Side-chain replacements in a minibinder against glucosamine-6-phosphate deaminase

The target is glucosamine-6-phosphate deaminase from Colwellia psychrerythraea, an enzyme of amino sugar metabolism. The site considered here spans helices and loops, and the binder is a helical miniprotein of 84 residues.

Target sequence: MQVIIFDNAQQVAENAAEWVAELINKKSNPVLGLATGSTPISLYQELVNKYKAGELSFSNTTSFNLDEYLGINEKNQQSYRHFMNENLFNHVDINKLKTFLPTCNQGENPREQGLDYEDKIAQAGGIDLQILGIGANGHIGFNEPTSSLASRTRIKTLTQQTLNDNSRLFAADEFQPTLAMTMGIATILDARYVLLMATGKSKAKAVKEMVTGPLSAVCPASSLQLHENAIVLLDKEAASELEDHEYYVWADKQNVKINQEFGLYHNY

Starting binder sequence: GLDEMEARMAALEQQMLAIAPTGDVEGLKEVFRQFEALLREVQNEEVPEGDKGFQQQLQRQIRRLQRVARVYIRNAEAAQAANQ

The predicted pose of the binder on its target:
Amino acid sequence: MQVIIFDNAQQVAENAAEWVAELINKKSNPVLGLATGSTPISLYQELVNKYKAGELSFSNTTSFNLDEYLGINEKNQQSYRHFMNENLFNHVDINKLKTFLPTCNQGENPREQGLDYEDKIAQAGGIDLQILGIGANGHIGFNEPTSSLASRTRIKTLTQQTLNDNSRLFAADEFQPTLAMTMGIATILDARYVLLMATGKSKAKAVKEMVTGPLSAVCPASSLQLHENAIVLLDKEAASELEDHEYYVWADKQNVKINQEFGLYHNY
Amino acid sequence: GLDEMEARMAALEQQMLAIAPTGDVEGLKEVFRQFEALLREVQNEEVPEGDKGFQQQLQRQIRRLQRVARVYIRNAEAAQAANQ
């Protein structure tokens, strides 16, 4: 796990955008794992800026989102399809027919849909770079505390906290989802690279548990300790419960120096 | 069938997670062996064509849990060595 600490959230987004741009410019058919939520919005704005500047093209990119609500209309303002369209897909040259979210419509078997999503990822050649945020309780995607570390793509019941948070976003007579289809922890760990972004003080405890705590289903993000190519980008507030910040600065400088000396660049 | 094997995998994972903080090296090694035996049972189960995807997924999940078990065994062994 490589931990990199930045002065602020904007620098986190800029560095994350450089990782994505490098992948897209290096591979002929890049495959991105994408996340929703407040943290990746700044990343997507940086990517849109790079596209508009002529520095980046998504024309050959395939994408897979972590999750989607069951039963939600894709045009609903709260759908993750809508989120992705508004923050990224409508603003770049990505082929929307190659952008996937794990959906399960009425009448469909959730196990079969999860297996189908996994098969689509495999047919695309696997995810090259999986973008993640982290919940204050350590969740990744909808893999809440106590989710199996071996879990694959399947439906999950939303937590009471998520249901409460969502009730503010839906009208009283509007369908409010109680289930989501999400990539499992093992599905996430199958990506060649995992890039986790965390900003703000509310993430500090979860970040400490992810980086220095025990590998445990109680903190799903701690599973990144198993991944050889996990990159964790933090602002100072999200890193505020980590000790010895000078160690992480030193370690990052050593990684850059070794990569430059031996030509060890990202091998997506 | 595969549903029963999935339930056994989940029970073994819960057992592993309960044992890990105790530092019980031999208990963790036993859980690893039980994952290995379960993996063999899943591999040898005759299933309809429509269940082969599920069968392959269970194998990948069990292998992941074996990797977790190896991490816990290593940590428990290191903790015992530090106390001796």

One part of the target site is a charged helix carrying R111, E112, D116, E118 and D119 around L115. A loop runs from S148 to R152, and nearby lie the nonpolar A186, L189, L215 and L226 and the acidic D190. The binder faces this surface with its first and third helices.

Nothing here is measured in a lab: the structures and the outcomes are all computed predictions. Each round makes one or more replacements in the reference, the best binder so far, which at first is the starting design.

Round 1. Does F54Q with Y72W strengthen how the binder holds onto the target?

Prediction: No, binding is expected to get much weaker. In the reference, F54 rests against target R111, while Y72 lies against target L215 and hydrogen bonds to its backbone. The variant cannot be placed reliably on the target. Losing either the phenyl ring or the tyrosine hydroxyl could matter, but the pair does not separate them.

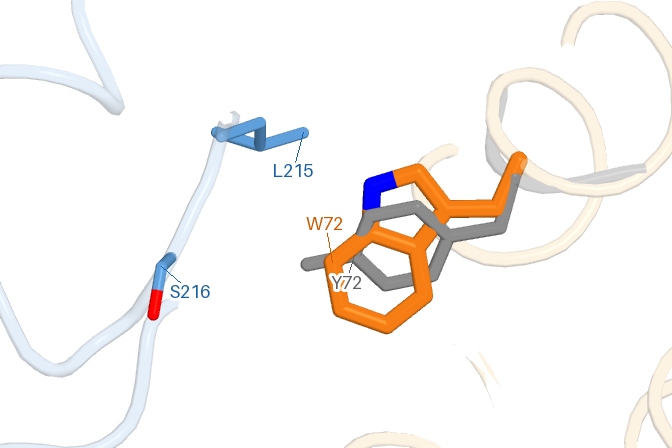
Y72W near target L215 and S216, with the variant laid onto the reference pose, the old side chain in gray, the new one in orange and target residues in blue. Throughout, dashed lines are the polar contacts of just the one model drawn; a bond that most other predictions lack is treated as absent in the text.

Round 2. Would you expect Q61G to help this binder engage the target?

Prediction: No, it should hinder engagement severely. Q61, in the third helix, hydrogen bonds to the backbone of target A150 and sits against A150 and R152. With glycine, no dependable bound arrangement emerges, probably because it has no side chain to make these contacts and also tends to loosen helices.

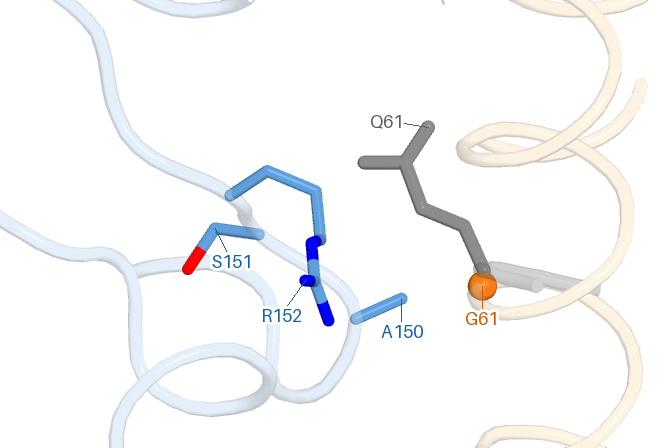
Q61G beside target A150, S151 and R152.

Round 3. How would Q56R with R64L change the binder's engagement with the target?

Prediction: It greatly strengthens modelled engagement, and this variant becomes the reference. R64 lies against target A150 and L189 and forms a salt bridge with D190. Leucine gives up the bridge, keeps the other contacts and adds A186, while binder V68 gains contact with target L215. Position 56 goes from no consistent contact to brushing target D119. A nonpolar side chain plausibly suits the patch around position 64 better, though neither replacement is tested alone.

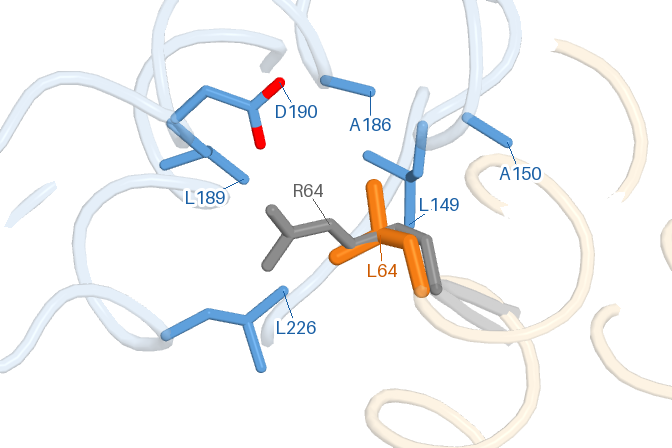
R64L among target L149, A150, A186, L189, D190 and L226.

Round 4. Does Q57Y with L64F strengthen the binder's hold on the target?

Prediction: No, predicted binding gets far weaker. In the reference, Q57 nestles against target L115 and R152, and L64 against A150, A186 and L189. Both replacements bring in bulky rings, so crowding is possible, but the variant's placement is too uncertain to show which causes trouble.

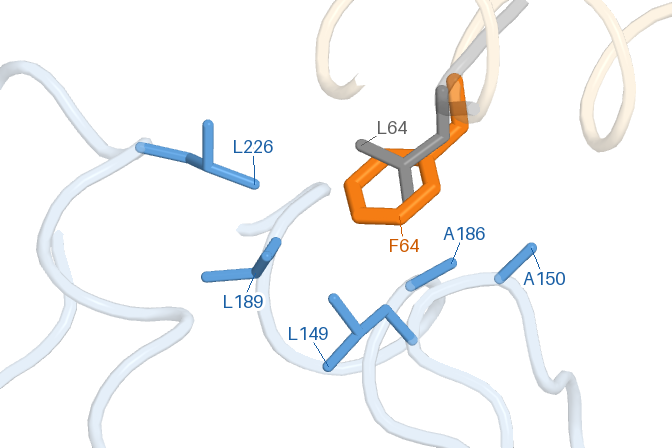
L64F with target L149, A150, A186, L189 and L226.

Round 5. Would you expect Q61W to help the binder engage the target?

Prediction: No, it should hinder engagement greatly. Tryptophan removes the amide that hydrogen bonds to target A150, and the binder has no clear position on the target. Since both a tiny and a bulky residue fare badly, glutamine's particular shape and polarity seem to matter.

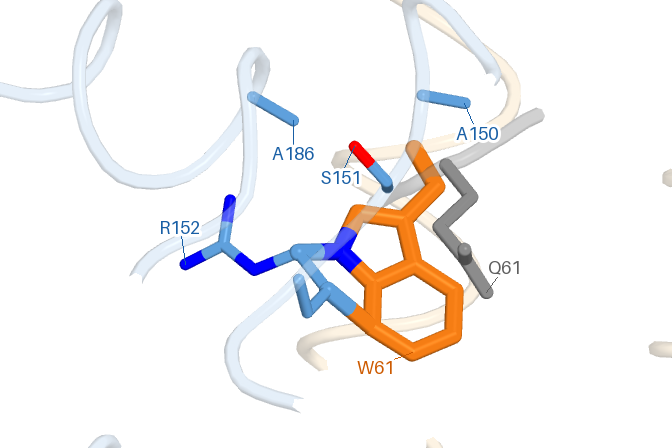
Q61W beside target A150, S151, R152 and A186.

Round 6. How would L64F alone change engagement with the target?

Prediction: It strengthens computed engagement, and F64 is carried forward. The ring keeps leucine's contacts with target A150, A186 and L189 and extends to L149 and L226, although binder V68 loses touch with target L215. Fuller coverage of the nonpolar patch likely explains the gain. The loss in round 4 now points to Q57Y, by itself or in combination with F64.

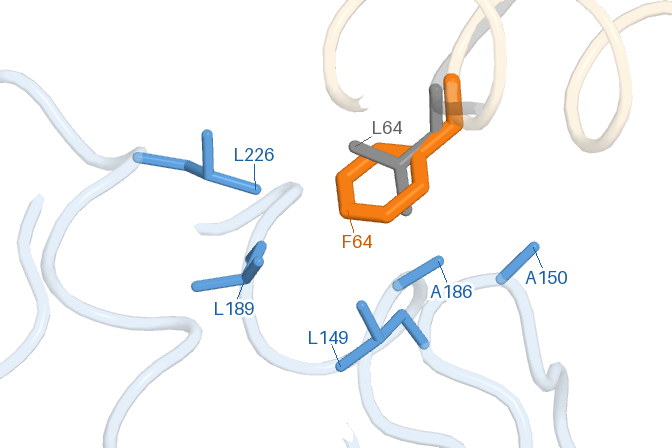
L64F among target L149, A150, A186, L189 and L226.

Round 7. Does L17H strengthen how the binder holds onto the target?

Prediction: No, predicted binding stays roughly where it is, and the reference keeps leucine. L17, in the first helix, only grazes target L149 and A217, whereas histidine sits more fully against them. The cost of placing a polar ring on nonpolar groups may cancel the extra contact.

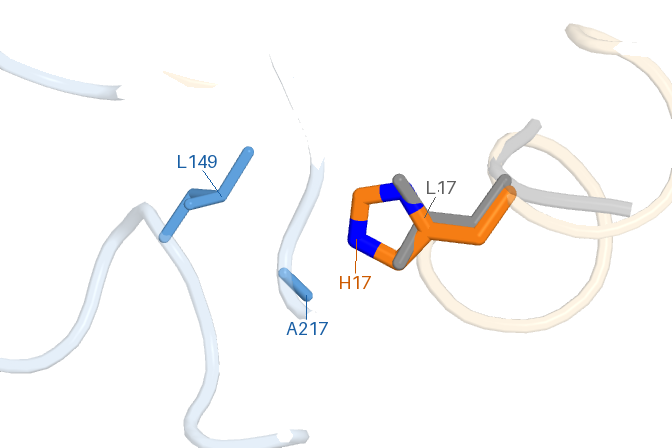
L17H next to target L149 and A217.

Round 8. Would you expect E6W with Q57R to help this binder engage the target?

Prediction: No, engagement should suffer badly. E6W removes a salt bridge to target R111, and Q57R puts a positive charge where glutamine meets target L115 and the positive R152. Lost attraction and new repulsion are both plausible causes, but there is no trustworthy model of the complex to distinguish them.

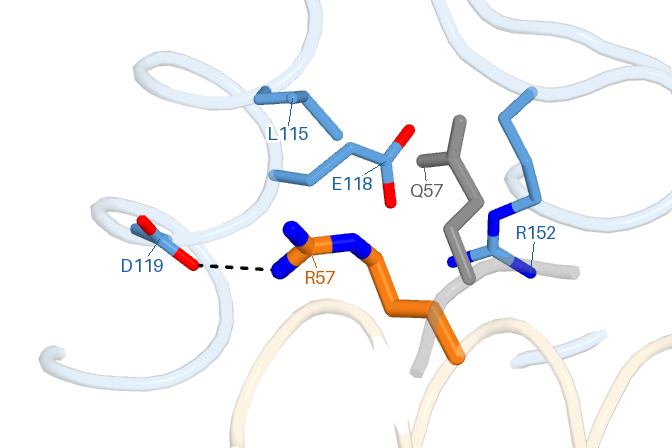
Q57R near target L115, E118, D119 and R152.

Round 9. How would F64I with V68W change the binder's engagement?

Prediction: It sharply weakens modelled engagement. Isoleucine retains target A150, A186 and L189 but lets go of L149 and L226. One helical turn along, tryptophan keeps valine's contact with target L149 and adds L215, S223 and L226. The patch thus remains covered, and the contacts alone do not explain the loss.

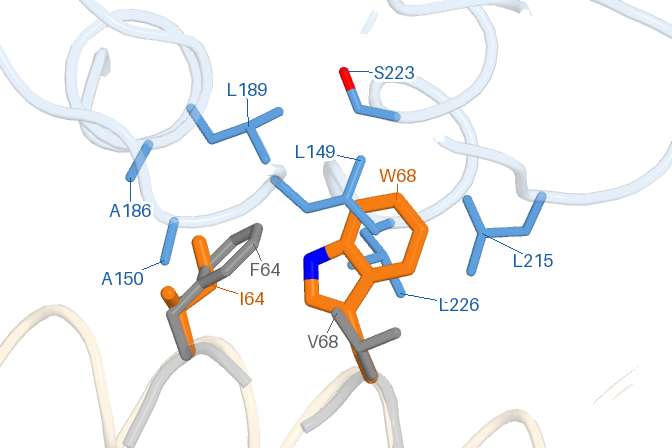
F64I and V68W with target L149, A150, A186, L189, L215, S223 and L226.

Round 10. Does E13P strengthen the binder's hold on the target?

Prediction: No, binding is computed to be much weaker. E13 rests on target S148 and hydrogen bonds both to it and to the backbone of L149. The proline variant finds no convincing placement. Proline cannot reproduce those bonds and may also distort the first helix.

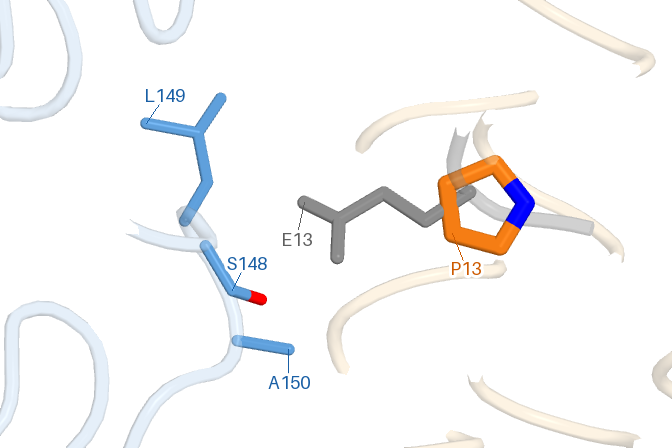
E13P beside target S148, L149 and A150.

Round 11. Would you expect A10L with G53R to help the binder engage the target?

Prediction: Yes, it should help, and both replacements enter the reference. G53 hardly reaches target L115, but arginine lies against it and forms salt bridges with E112, D116 and D119. Position 10 goes from no lasting contact to skimming target S148, and binder V68 loses its contact with target L149. Charge pairing with the acidic helix is the likeliest explanation, though a contribution from L10 cannot be excluded.

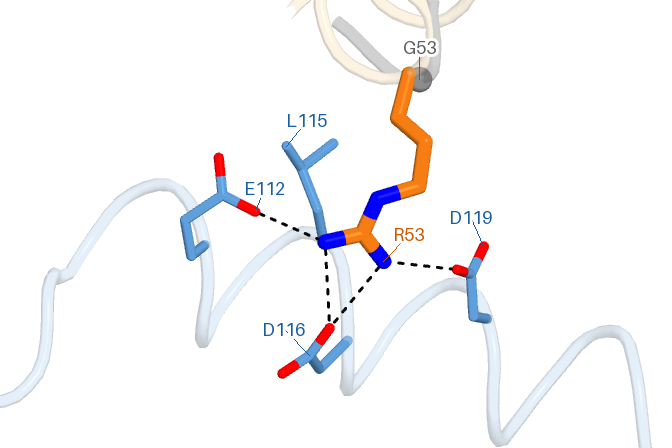
G53R with target E112, L115, D116 and D119.

Round 12. How would E13K with Y72E change engagement with the target?

Prediction: It is expected to weaken engagement greatly. Lysine cannot accept hydrogen bonds as E13 can at target S148 and L149. Glutamate puts a charge where the Y72 ring meets target L215, and lacks the hydroxyl for bonding to that backbone. Either change could be responsible, and the variant's bound position is unresolved.

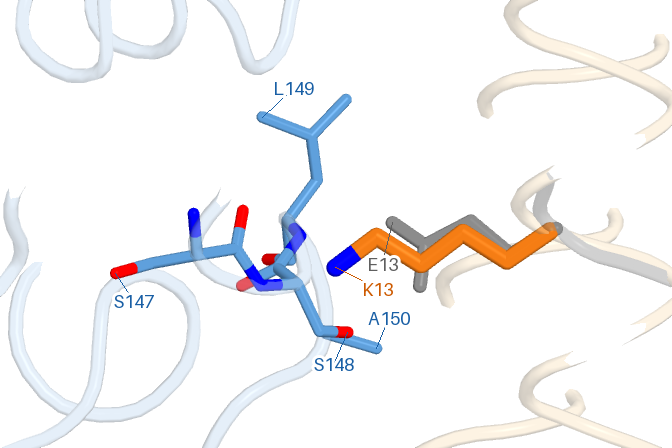
E13K near target S147, S148, L149 and A150, with the variant laid onto the reference pose.

Round 13. Does F54Y with R60K strengthen how the binder holds onto the target?

Prediction: No, modelled binding stays about level, so the reference stands. Tyrosine leans on target R111 as phenylalanine does. Lysine, like the arginine it replaces, forms a salt bridge with target D190 while sitting near the like-charged R152. Both replacements appear to preserve the relevant chemistry.

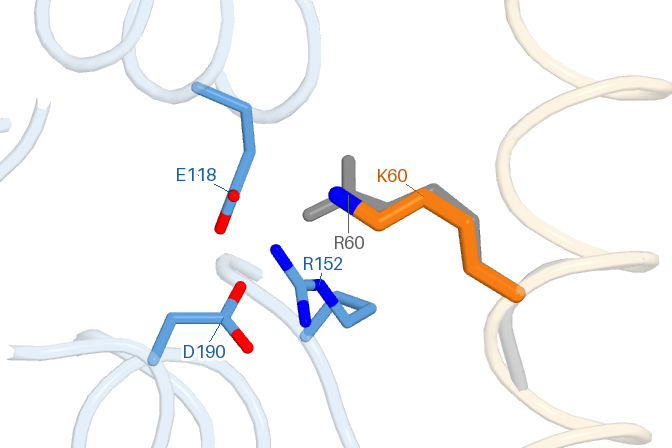
R60K near target E118, R152 and D190.

Round 14. Would you expect V71T to help this binder engage the target?

Prediction: No, computed engagement seems unaffected, and valine stays. Valine and the similarly shaped threonine both make only glancing contact with target L215 and L226, so the added hydroxyl probably has little to gain or disturb.

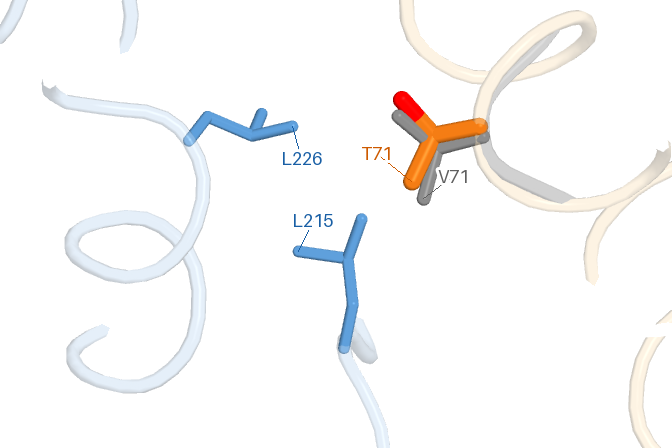
V71T beside target L215 and L226.

Round 15. How would D3R with Q43E change the binder's engagement?

Prediction: It leaves predicted engagement essentially unchanged, and neither replacement is kept. D3R turns a salt bridge with target R111 into a meeting of like charges. Position 43, in the second helix, has no regular target contact before or after. The bridge may be worth little because it lies near the binder's end, where side chains can often move freely.

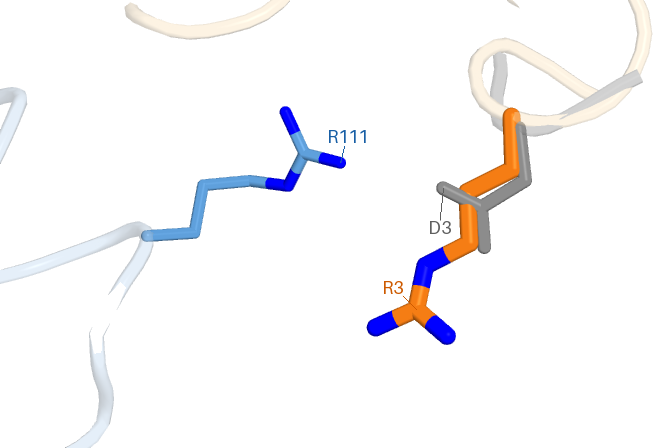
D3R next to target R111.

Round 16. Does Q61H strengthen the binder's hold on the target?

Prediction: No, binding is predicted to get far weaker. Histidine still sits against target A150 and R152, and binder V68 regains contact with target L149, but the hydrogen bond to the A150 backbone is gone. Together with the glycine and tryptophan results, this suggests that the bond is central to glutamine's value here.

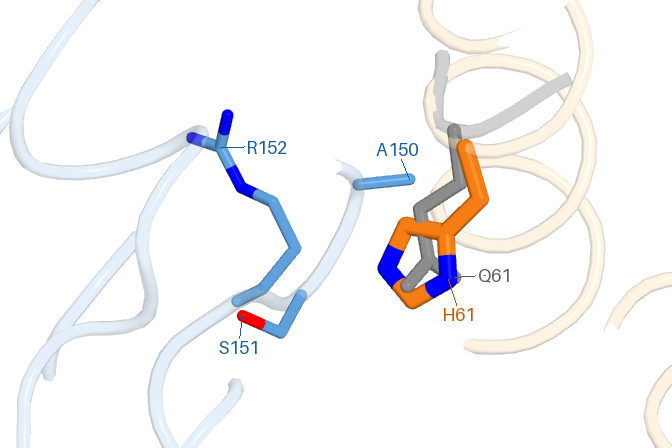
Q61H beside target A150, S151 and R152.

The best design overall is the reference from round 11. It differs from the start by A10L, G53R, Q56R and R64F, ranks far above it, and has a confidently predicted interface.

Final binder sequence: GLDEMEARMLALEQQMLAIAPTGDVEGLKEVFRQFEALLREVQNEEVPEGDKRFQRQLQRQIRFLQRVARVYIRNAEAAQAANQ

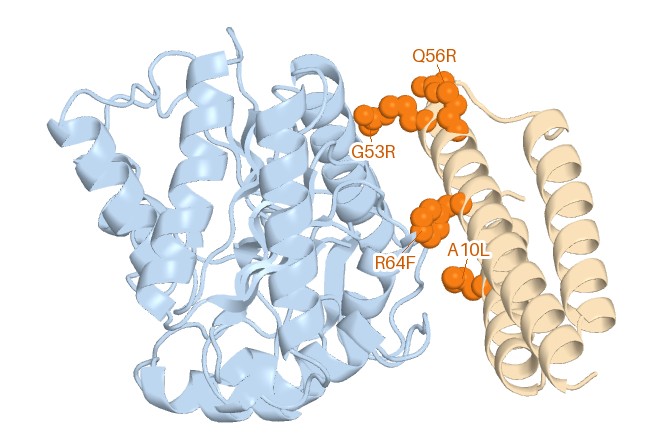
The whole final complex, with the target in pale blue, the binder in pale orange and side chains that differ from the start as orange spheres.

The predictions favor a binder whose third helix matches each part of the site. Position 64 does best with a nonpolar side chain, with phenylalanine ahead of leucine on the patch formed by target L149, A150, A186, L189 and L226. Position 61 calls for glutamine, which bonds to the target's A150 backbone. Evidence from paired replacements also supports arginine at 53 facing the acidic helix, glutamine at 57 beside target R152, an aromatic ring at 54, and tyrosine at 72 against target L215. On the first helix, glutamate at 13 is favored for its hydrogen bonds to target S148 and L149.

The predictions argue against replacing binder Q61 or putting proline at 13. Less directly, they disfavor tyrosine or arginine at 57, lysine at 13, tryptophan or glutamate at 72, and isoleucine at 64 combined with tryptophan at 68. The replacements tried at binder positions 3, 17, 43, 60 and 71 make little difference. Added contact does not by itself improve predicted binding: this target appears to favor side chains that match its local shape, charge and hydrogen bonding.